A nanobody against chromosome 2 open reading frame 76

The starting design is a 122-residue nanobody that meets its target, chromosome 2 open reading frame 76 from Theria, with both framework and CDR loops. It lies against a helical stretch bearing charged and hydrophobic side chains and reaches a neighboring strand. All structures and binding outcomes here are computed, and none is measured.

Target sequence: MSSEKATITVRLIRSFEHRNFKPLVYHGVNLDQTVKEFIVFLKKDVPLRTGLPPPFKHYKYDKMKIIHQAHKSKTNELVLSLEDDDRLLLKEDWTMKAAGVANETEIAFFCEEDYKNYKANPVSSW

Starting design: QVQLQESGGGLVQAGGSLRLSCAASGSISSLFYAGWYRQAPGKEREFVATILWSGSTYYADSVKGRFTISRDNAKNTVYLQMNSLKPEDTAVYYCAVDTSASDEFSEEDFYWGQGTQVTVSS

In silico complex, binder last:
């Protein structure tokens, strides 16, 4: 009853400006856990991956936002939509389920400071 | 200051089972993050399974439904029960432990085992 398990894709965003990101897929994720617990797991797991370039392993990821399918296409080629933060940013003390995460949800994992700086001046450096 | 002793690897037929153990000893008060990673020759090291101090568990897509991670906090030991083994599971399996209550990763609090070979024949 208390365990609802899901497949989650985590999009690690190293740079919004340069569209530098990598996906990771996790199975058996318990949606009754808190967002904070999942963040702690990712902060410990990501540095251990030999398949990630060093810049992705040493980056300070601390915030998550749901990647909604309606925002994924045609959004000026952004790696993450800048809209709907109130609804789509995950609150750490909520369960994953309460925060809106379901099976096959894609979640961006990024540095909040970099996100705020990019939102203030969303110039792409293609 | 912390030593990890892995055991339970070996040769097994496809469809078989193995149970890996990783016992932590030394200057350790608790296991805050414990897990298993694996690396086949010529491949990148991949995540297999993790258990947090809270009891939360996470699994790689490639092992879903077949592997179960567990822990015995009294013995500071982490287990990986591997069922329905496939030739693709052949790899060196590494235990990984973080002893820090901090949510930040630090190499000083992080330990790897030396690895145990698992070979699954078809």
């Amino acid at each position: 009853m208390s365990s609802e398990k899901a497949t989650i894709t985590v999009r690690l965003i190293r740079s919004f400006e340069h569209r530098n990101f990598k996906p990771l897929v996790y199975h058996g994720v318990n949606l009754d856990q808190t967002v904070k617990e999942f963040i702690v797991f990712l902060k410990k797991d990501v540095p251990l991956r030999t398949g990630l370039p060093p810049p992705f392993k040493h980056y300070k990821y601390d915030k998550m936002k749901i990647i909604h399918q309606a925002h994924k296409s045609k959004t000026n080629e952004l790696v993450l939509s800048l809209e709907d933060d109130d609804r789509l940013l995950l609150k750490e003390d909520w369960t994953m389920k309460a925060a809106g995460v379901a099976n096959e949800t894609e979640i961006a994992f990024f540095c909040e400071e970099d996100y705020k700086n990019y939102k203030a001046n969303p110039v792409s450096s293609w | 200051q912390v030593q990890l002793q892995e055991s339970g690897g070996g040769l097994v037929q496809a469809g078989g089972s193995l149970r890996l153990s990783c016992a932590a000893s030394g200057s350790i008060s608790s296991l805050f993050y414990a897990g298993w990673y694996r690396q086949a020759p010529g491949k990148e090291r991949e995540f297999v399974a993790t258990i947090l101090w809270s009891g939360s568990t996470y699994y790689a897509d490639s092992v879903k439904g077949r592997f179960t991670i567990s822990r015995d906090n009294a013995k500071n030991t982490v287990y990986l029960q591997m069922n329905s083994l496939k030739p693709e599971d052949t790899a060196v399996y590494y235990c990984a432990v973080d002893t820090s209550a901090s949510d930040e990763f630090s190499e000083e609090d992080f330990y790897w085992g030396q690895g145990t070979q698992v070979t699954v024949s078809s």

Numbering is sequential along each chain and follows no antibody scheme. The binder's CDR2 sits by target Q33, E37 and F41, while CDR3 meets target K36, K43, K44 and L48. Each step alters the current lead, initially this design.

The first step changes D to K at position 103 and E to D at 104 in CDR3. Both original residues form salt bridges with target K43, and binder D103 also pairs with target K36. Introducing these changes sharply lowers predicted affinity, and they are dropped. No reliable pose emerges. A lysine among target lysines may be repelled, though shortening the neighboring acid could also matter.

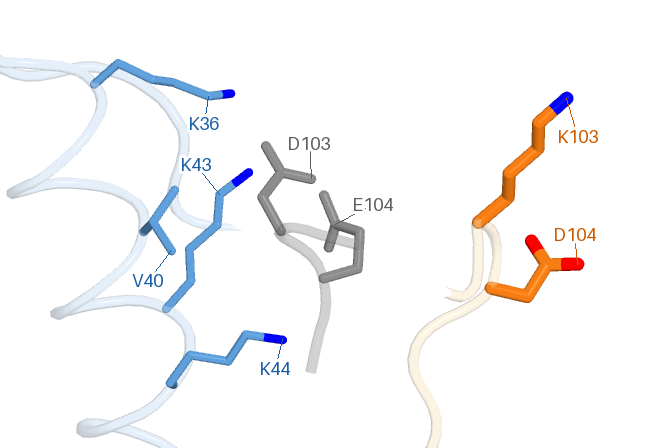
D to K at 103 and E to D at 104 beside target K36, V40, K43 and K44, with old side chains gray, new ones orange and target residues blue. Here and below, any dashes link polar atoms that lie close in one sampled model; some don't hold up in repeat predictions, and the text doesn't count them.

As for S to N at position 56, where the CDR2 serine only grazes target Q33 and E37, the binder ends up binding better in the prediction and becomes the current lead. Asparagine hydrogen-bonds to target N30 and E37 and rests against Q33 and E37. Its longer amide probably reaches partners that serine cannot, outweighing the loss of the salt bridge between binder D103 and target K43.

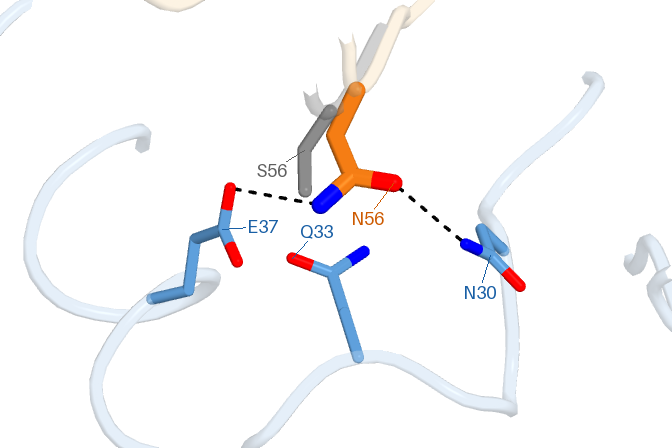
S to N at 56, with target N30, Q33 and E37.

Next come L to I at position 31 in CDR1, and D to F at 98 and S to N at 106 in CDR3. Only the aspartate has a steady partner, forming a salt bridge with target K44. If the binder takes on all three, its engagement is predicted to be enhanced, and they are carried forward. The new ring lies against target K44 and L48, while the other two residues make no lasting contact. Covering these hydrocarbon chains may repay the lost charge pair, but that change is not tested alone.

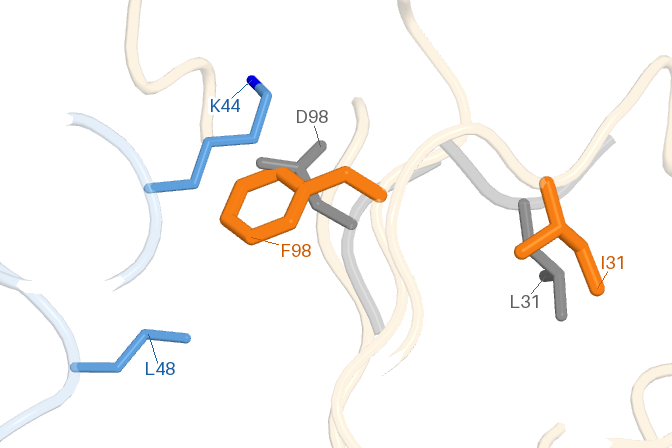
D to F at 98 and L to I at 31, with target K44 and L48.

In CDR2, N to L at position 56 is paired with Y to T at 59. The asparagine hydrogen-bonds to target N30 and E37, and the tyrosine lies against target H27, sharing a backbone hydrogen bond. The variant is predicted to associate far less readily than the current lead and is set aside. Its placement is uncertain, but leucine cannot supply the amide's hydrogen bonds, and threonine probably covers less of the histidine.

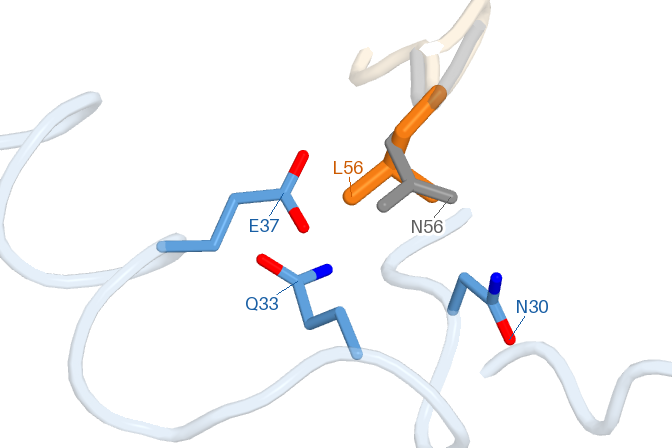
N to L at 56, with target N30, Q33 and E37.

F to V at position 110 replaces a CDR3 ring that touches target L48. Introducing it greatly lowers predicted affinity, so phenylalanine stays. The complex has no dependable arrangement. Valine is also hydrophobic but probably too short to help enclose the leucine.

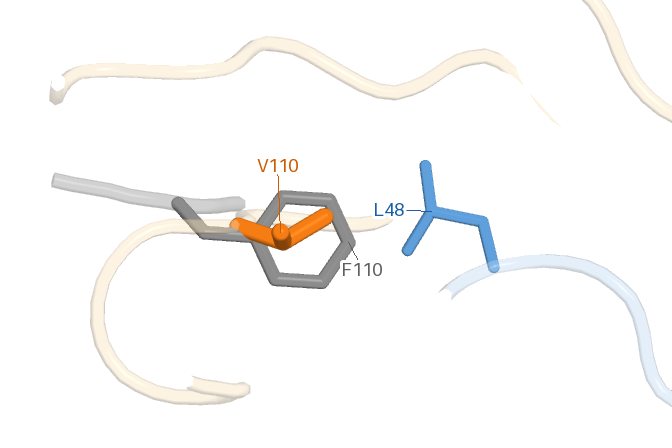
F to V at 110, with target L48.

Another step combines Y to I at position 33, L to I at 52 and S to L at 102, one in each CDR. The tyrosine contacts target F41 and K44, the leucine touches target E37, and the serine's backbone hydrogen-bonds to target K44. The binder ends up with much worse predicted binding and no settled pose, so the current lead stands. Loss of the aromatic ring is one possible cause among the three.

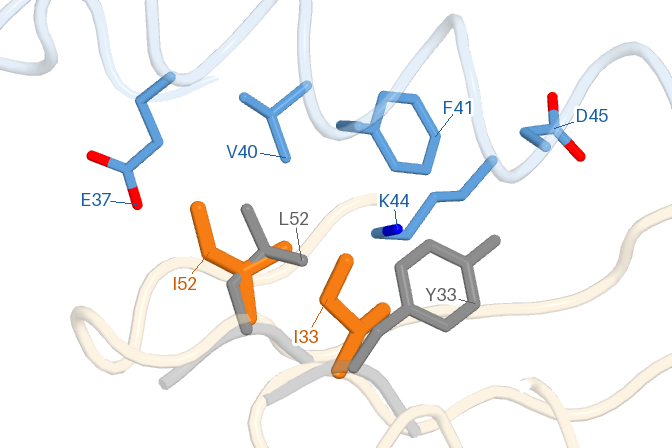
Y to I at 33 and L to I at 52, with target E37, V40, F41, K44 and D45.

Within CDR3, A to R at position 101 joins D to L at 103 and F to Y at 105. The alanine has no steady partner, the aspartate pairs with target K36, and the phenylalanine rests on target P47 and L48. If the binder takes these on, its engagement is expected to be severely impaired, and none is kept. No clear pose forms. Adding positive charge and removing an acid may both be costly near lysines, as may placing a hydroxyl on a nonpolar patch.

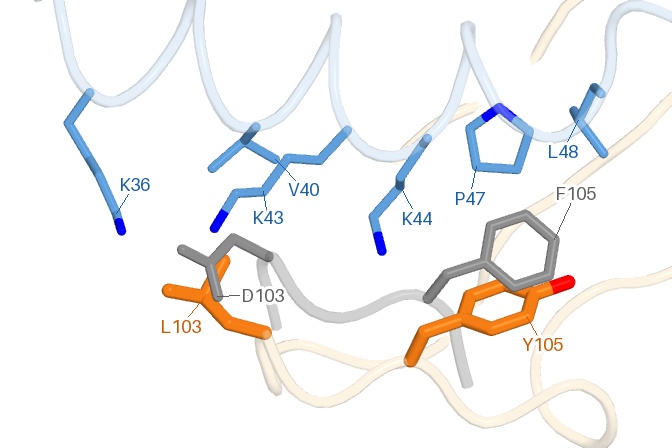
F to Y at 105 and D to L at 103, with target K36, V40, K43, K44, P47 and L48.

L to R at position 52 alters the CDR2 residue lying against target E37. This variant is predicted to associate far less readily, and leucine is retained. Although arginine could in principle pair with the glutamate, no trustworthy pose appears. The site may need leucine's compact shape more than an opposite charge.

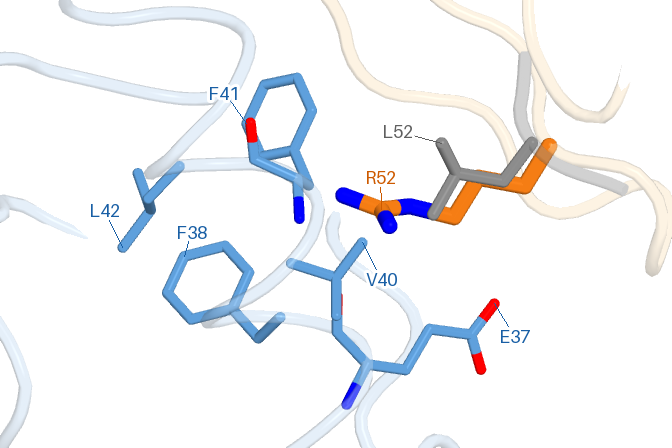
L to R at 52, with target E37, F38, V40, F41 and L42.

The same loop then receives L to K at position 52, W to F at 53 and N to H at 56. The leucine touches target E37, the tryptophan has no steady contact, and the asparagine bonds to target N30 and E37. Introducing the set lowers predicted affinity steeply, and it is discarded. With the binding geometry unresolved, a poor fit for lysine and disruption of the amide's bonds are both plausible.

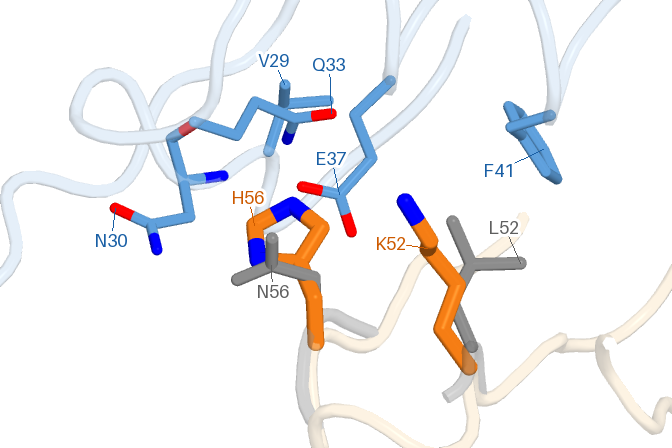
L to K at 52 and N to H at 56, with target V29, N30, Q33, E37 and F41.

F to K at position 98 and D to W at 103 replace the ring on target K44 and L48 and the acid paired with target K36. The binder ends up binding far worse in the prediction, so neither is adopted. No definite pose results. Both changes make CDR3 less negative, which probably suits the lysine-rich helix poorly.

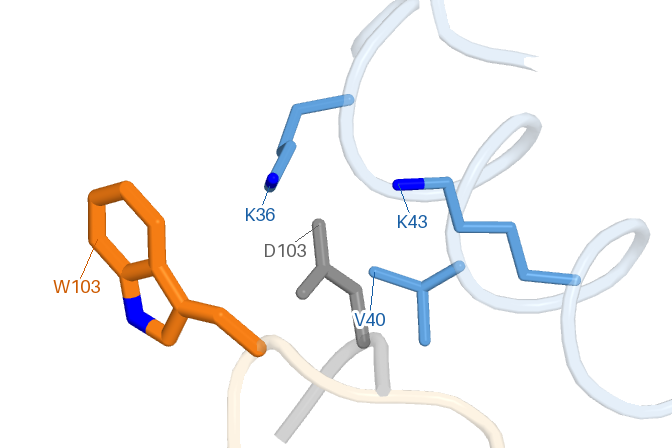
D to W at 103, with target K36, V40 and K43.

The following step makes L to I at position 52, Y to W at 58 and F to Y at 98. The leucine meets target E37, and the phenylalanine meets target K44 and L48. The CDR2 tyrosine nestles among target V29, Q33, F38 and F41, hydrogen-bonding to Q33. With these changes, engagement is expected to be greatly impaired, and the current lead remains. The binder cannot be placed with confidence. Tryptophan may crowd the tyrosine's niche, though either accompanying change could contribute.

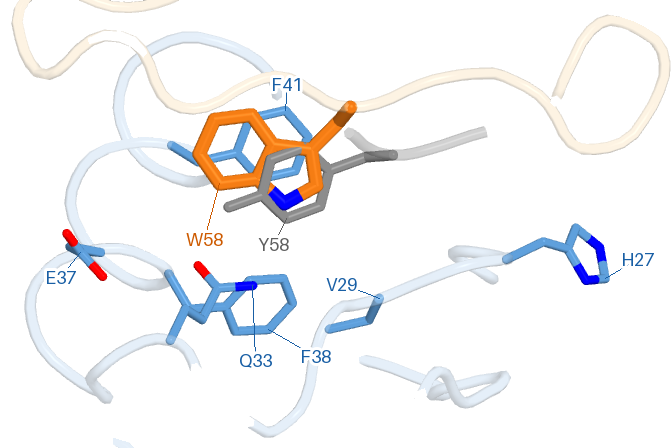
Y to W at 58, with target H27, V29, Q33, E37, F38 and F41.

F to Q at position 98 changes only the ring against target K44 and L48. The variant is predicted to associate much less readily and is not kept. Its contacts are uncertain, but glutamine offers neither phenylalanine's broad nonpolar face nor the original aspartate's charge, which may explain why both of those fare better.

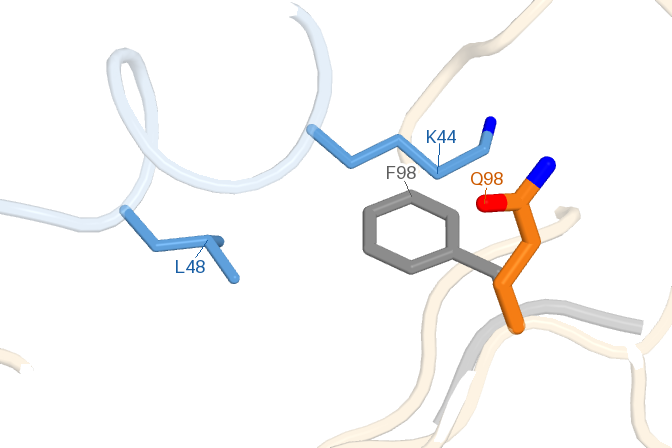
F to Q at 98, with target K44 and L48.

Y to A at position 33 and D to L at 103 remove the CDR1 ring on target F41 and K44 and the CDR3 acid beside target K36. Introducing both strongly lowers predicted affinity, and they are dropped. No convincing pose remains, and lost packing, the lost salt bridge or both could be responsible.

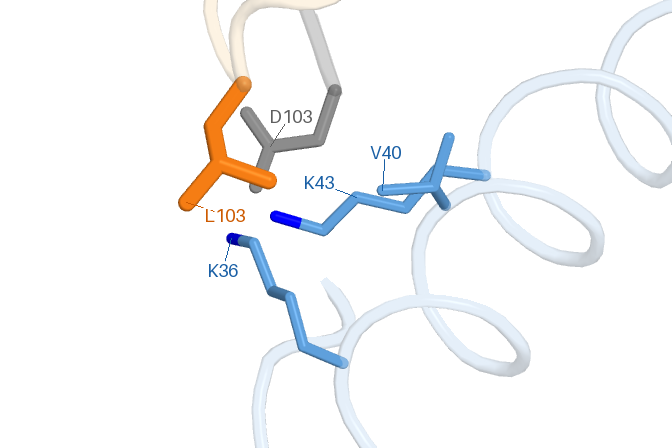
D to L at 103, with target K36, V40 and K43.

As for A to M at position 34 in CDR1 and W to S at 53 in CDR2, neither original residue steadily touches the target. The binder ends up with better predicted binding and becomes the current lead. The replacements make no steady contact either. Elsewhere, binder D61 regains its hydrogen bond and packing with target H27, and a backbone hydrogen bond to target K44 passes from binder E104 to S100. The loops may settle differently, but direct contacts do not explain the gain.

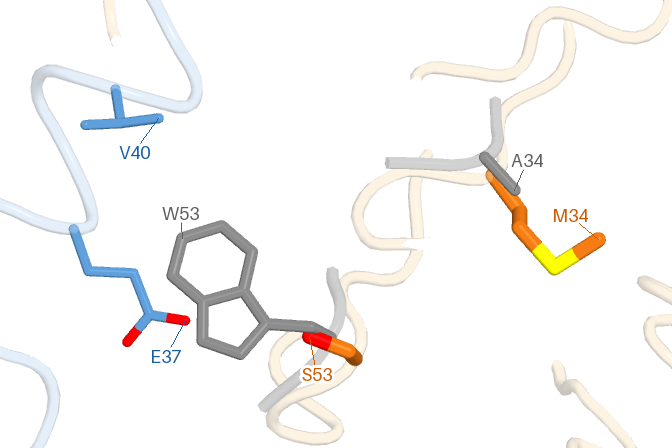
W to S at 53 and A to M at 34, with target E37 and V40.

F to L at position 105 replaces the CDR3 ring resting on target P47 and L48. If the binder takes it on, its engagement is predicted to be severely impaired, so phenylalanine stays. No reliable pose is found. A flat aromatic face often fits well against proline, and leucine probably cannot reproduce that fit.

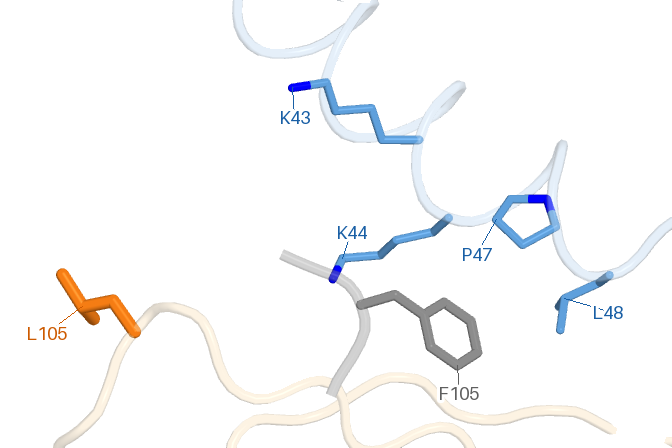
F to L at 105, with target K43, K44, P47 and L48.

The best design carries L to I at 31, A to M at 34, W to S at 53, S to N at 56, D to F at 98 and S to N at 106. It is predicted to bind far better than the start, with a confidently modelled interface.

Final design: QVQLQESGGGLVQAGGSLRLSCAASGSISSIFYMGWYRQAPGKEREFVATILSSGNTYYADSVKGRFTISRDNAKNTVYLQMNSLKPEDTAVYYCAVFTSASDEFNEEDFYWGQGTQVTVSS

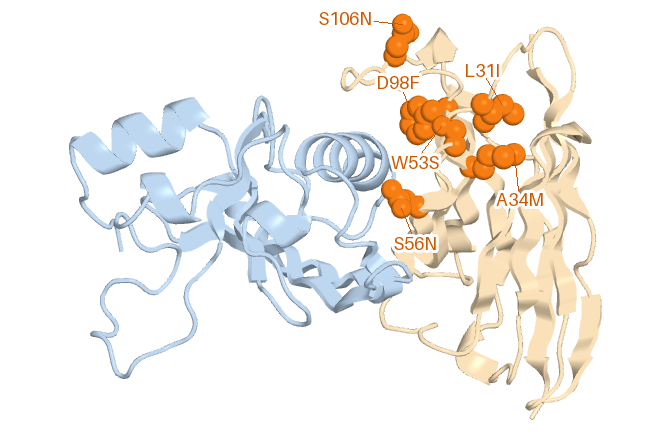
The whole final complex, with the target pale blue, the binder pale orange and side chains that differ from the start as orange spheres.

The predictions favor a binder that surrounds target L48 with aromatic rings: F98, F105 and F110 from CDR3, joined by framework Y37 and W112. Binder Y33, F47 and Y58 cover target F41. Polar contacts complete the site, with binder N56 bonding to target N30 and E37, binder Y59 and D61 holding target H27, and binder D103 facing target K36 and K43. An acid appears preferable at 103, although it is only ever replaced alongside other changes, and the framework contacts go untested.

The clearest things to avoid are glutamine at 98, smaller aliphatic side chains at 105 or 110, and arginine in place of leucine at 52. Combined changes also suggest keeping added positive charge out of CDR3, where it would face the target's lysines.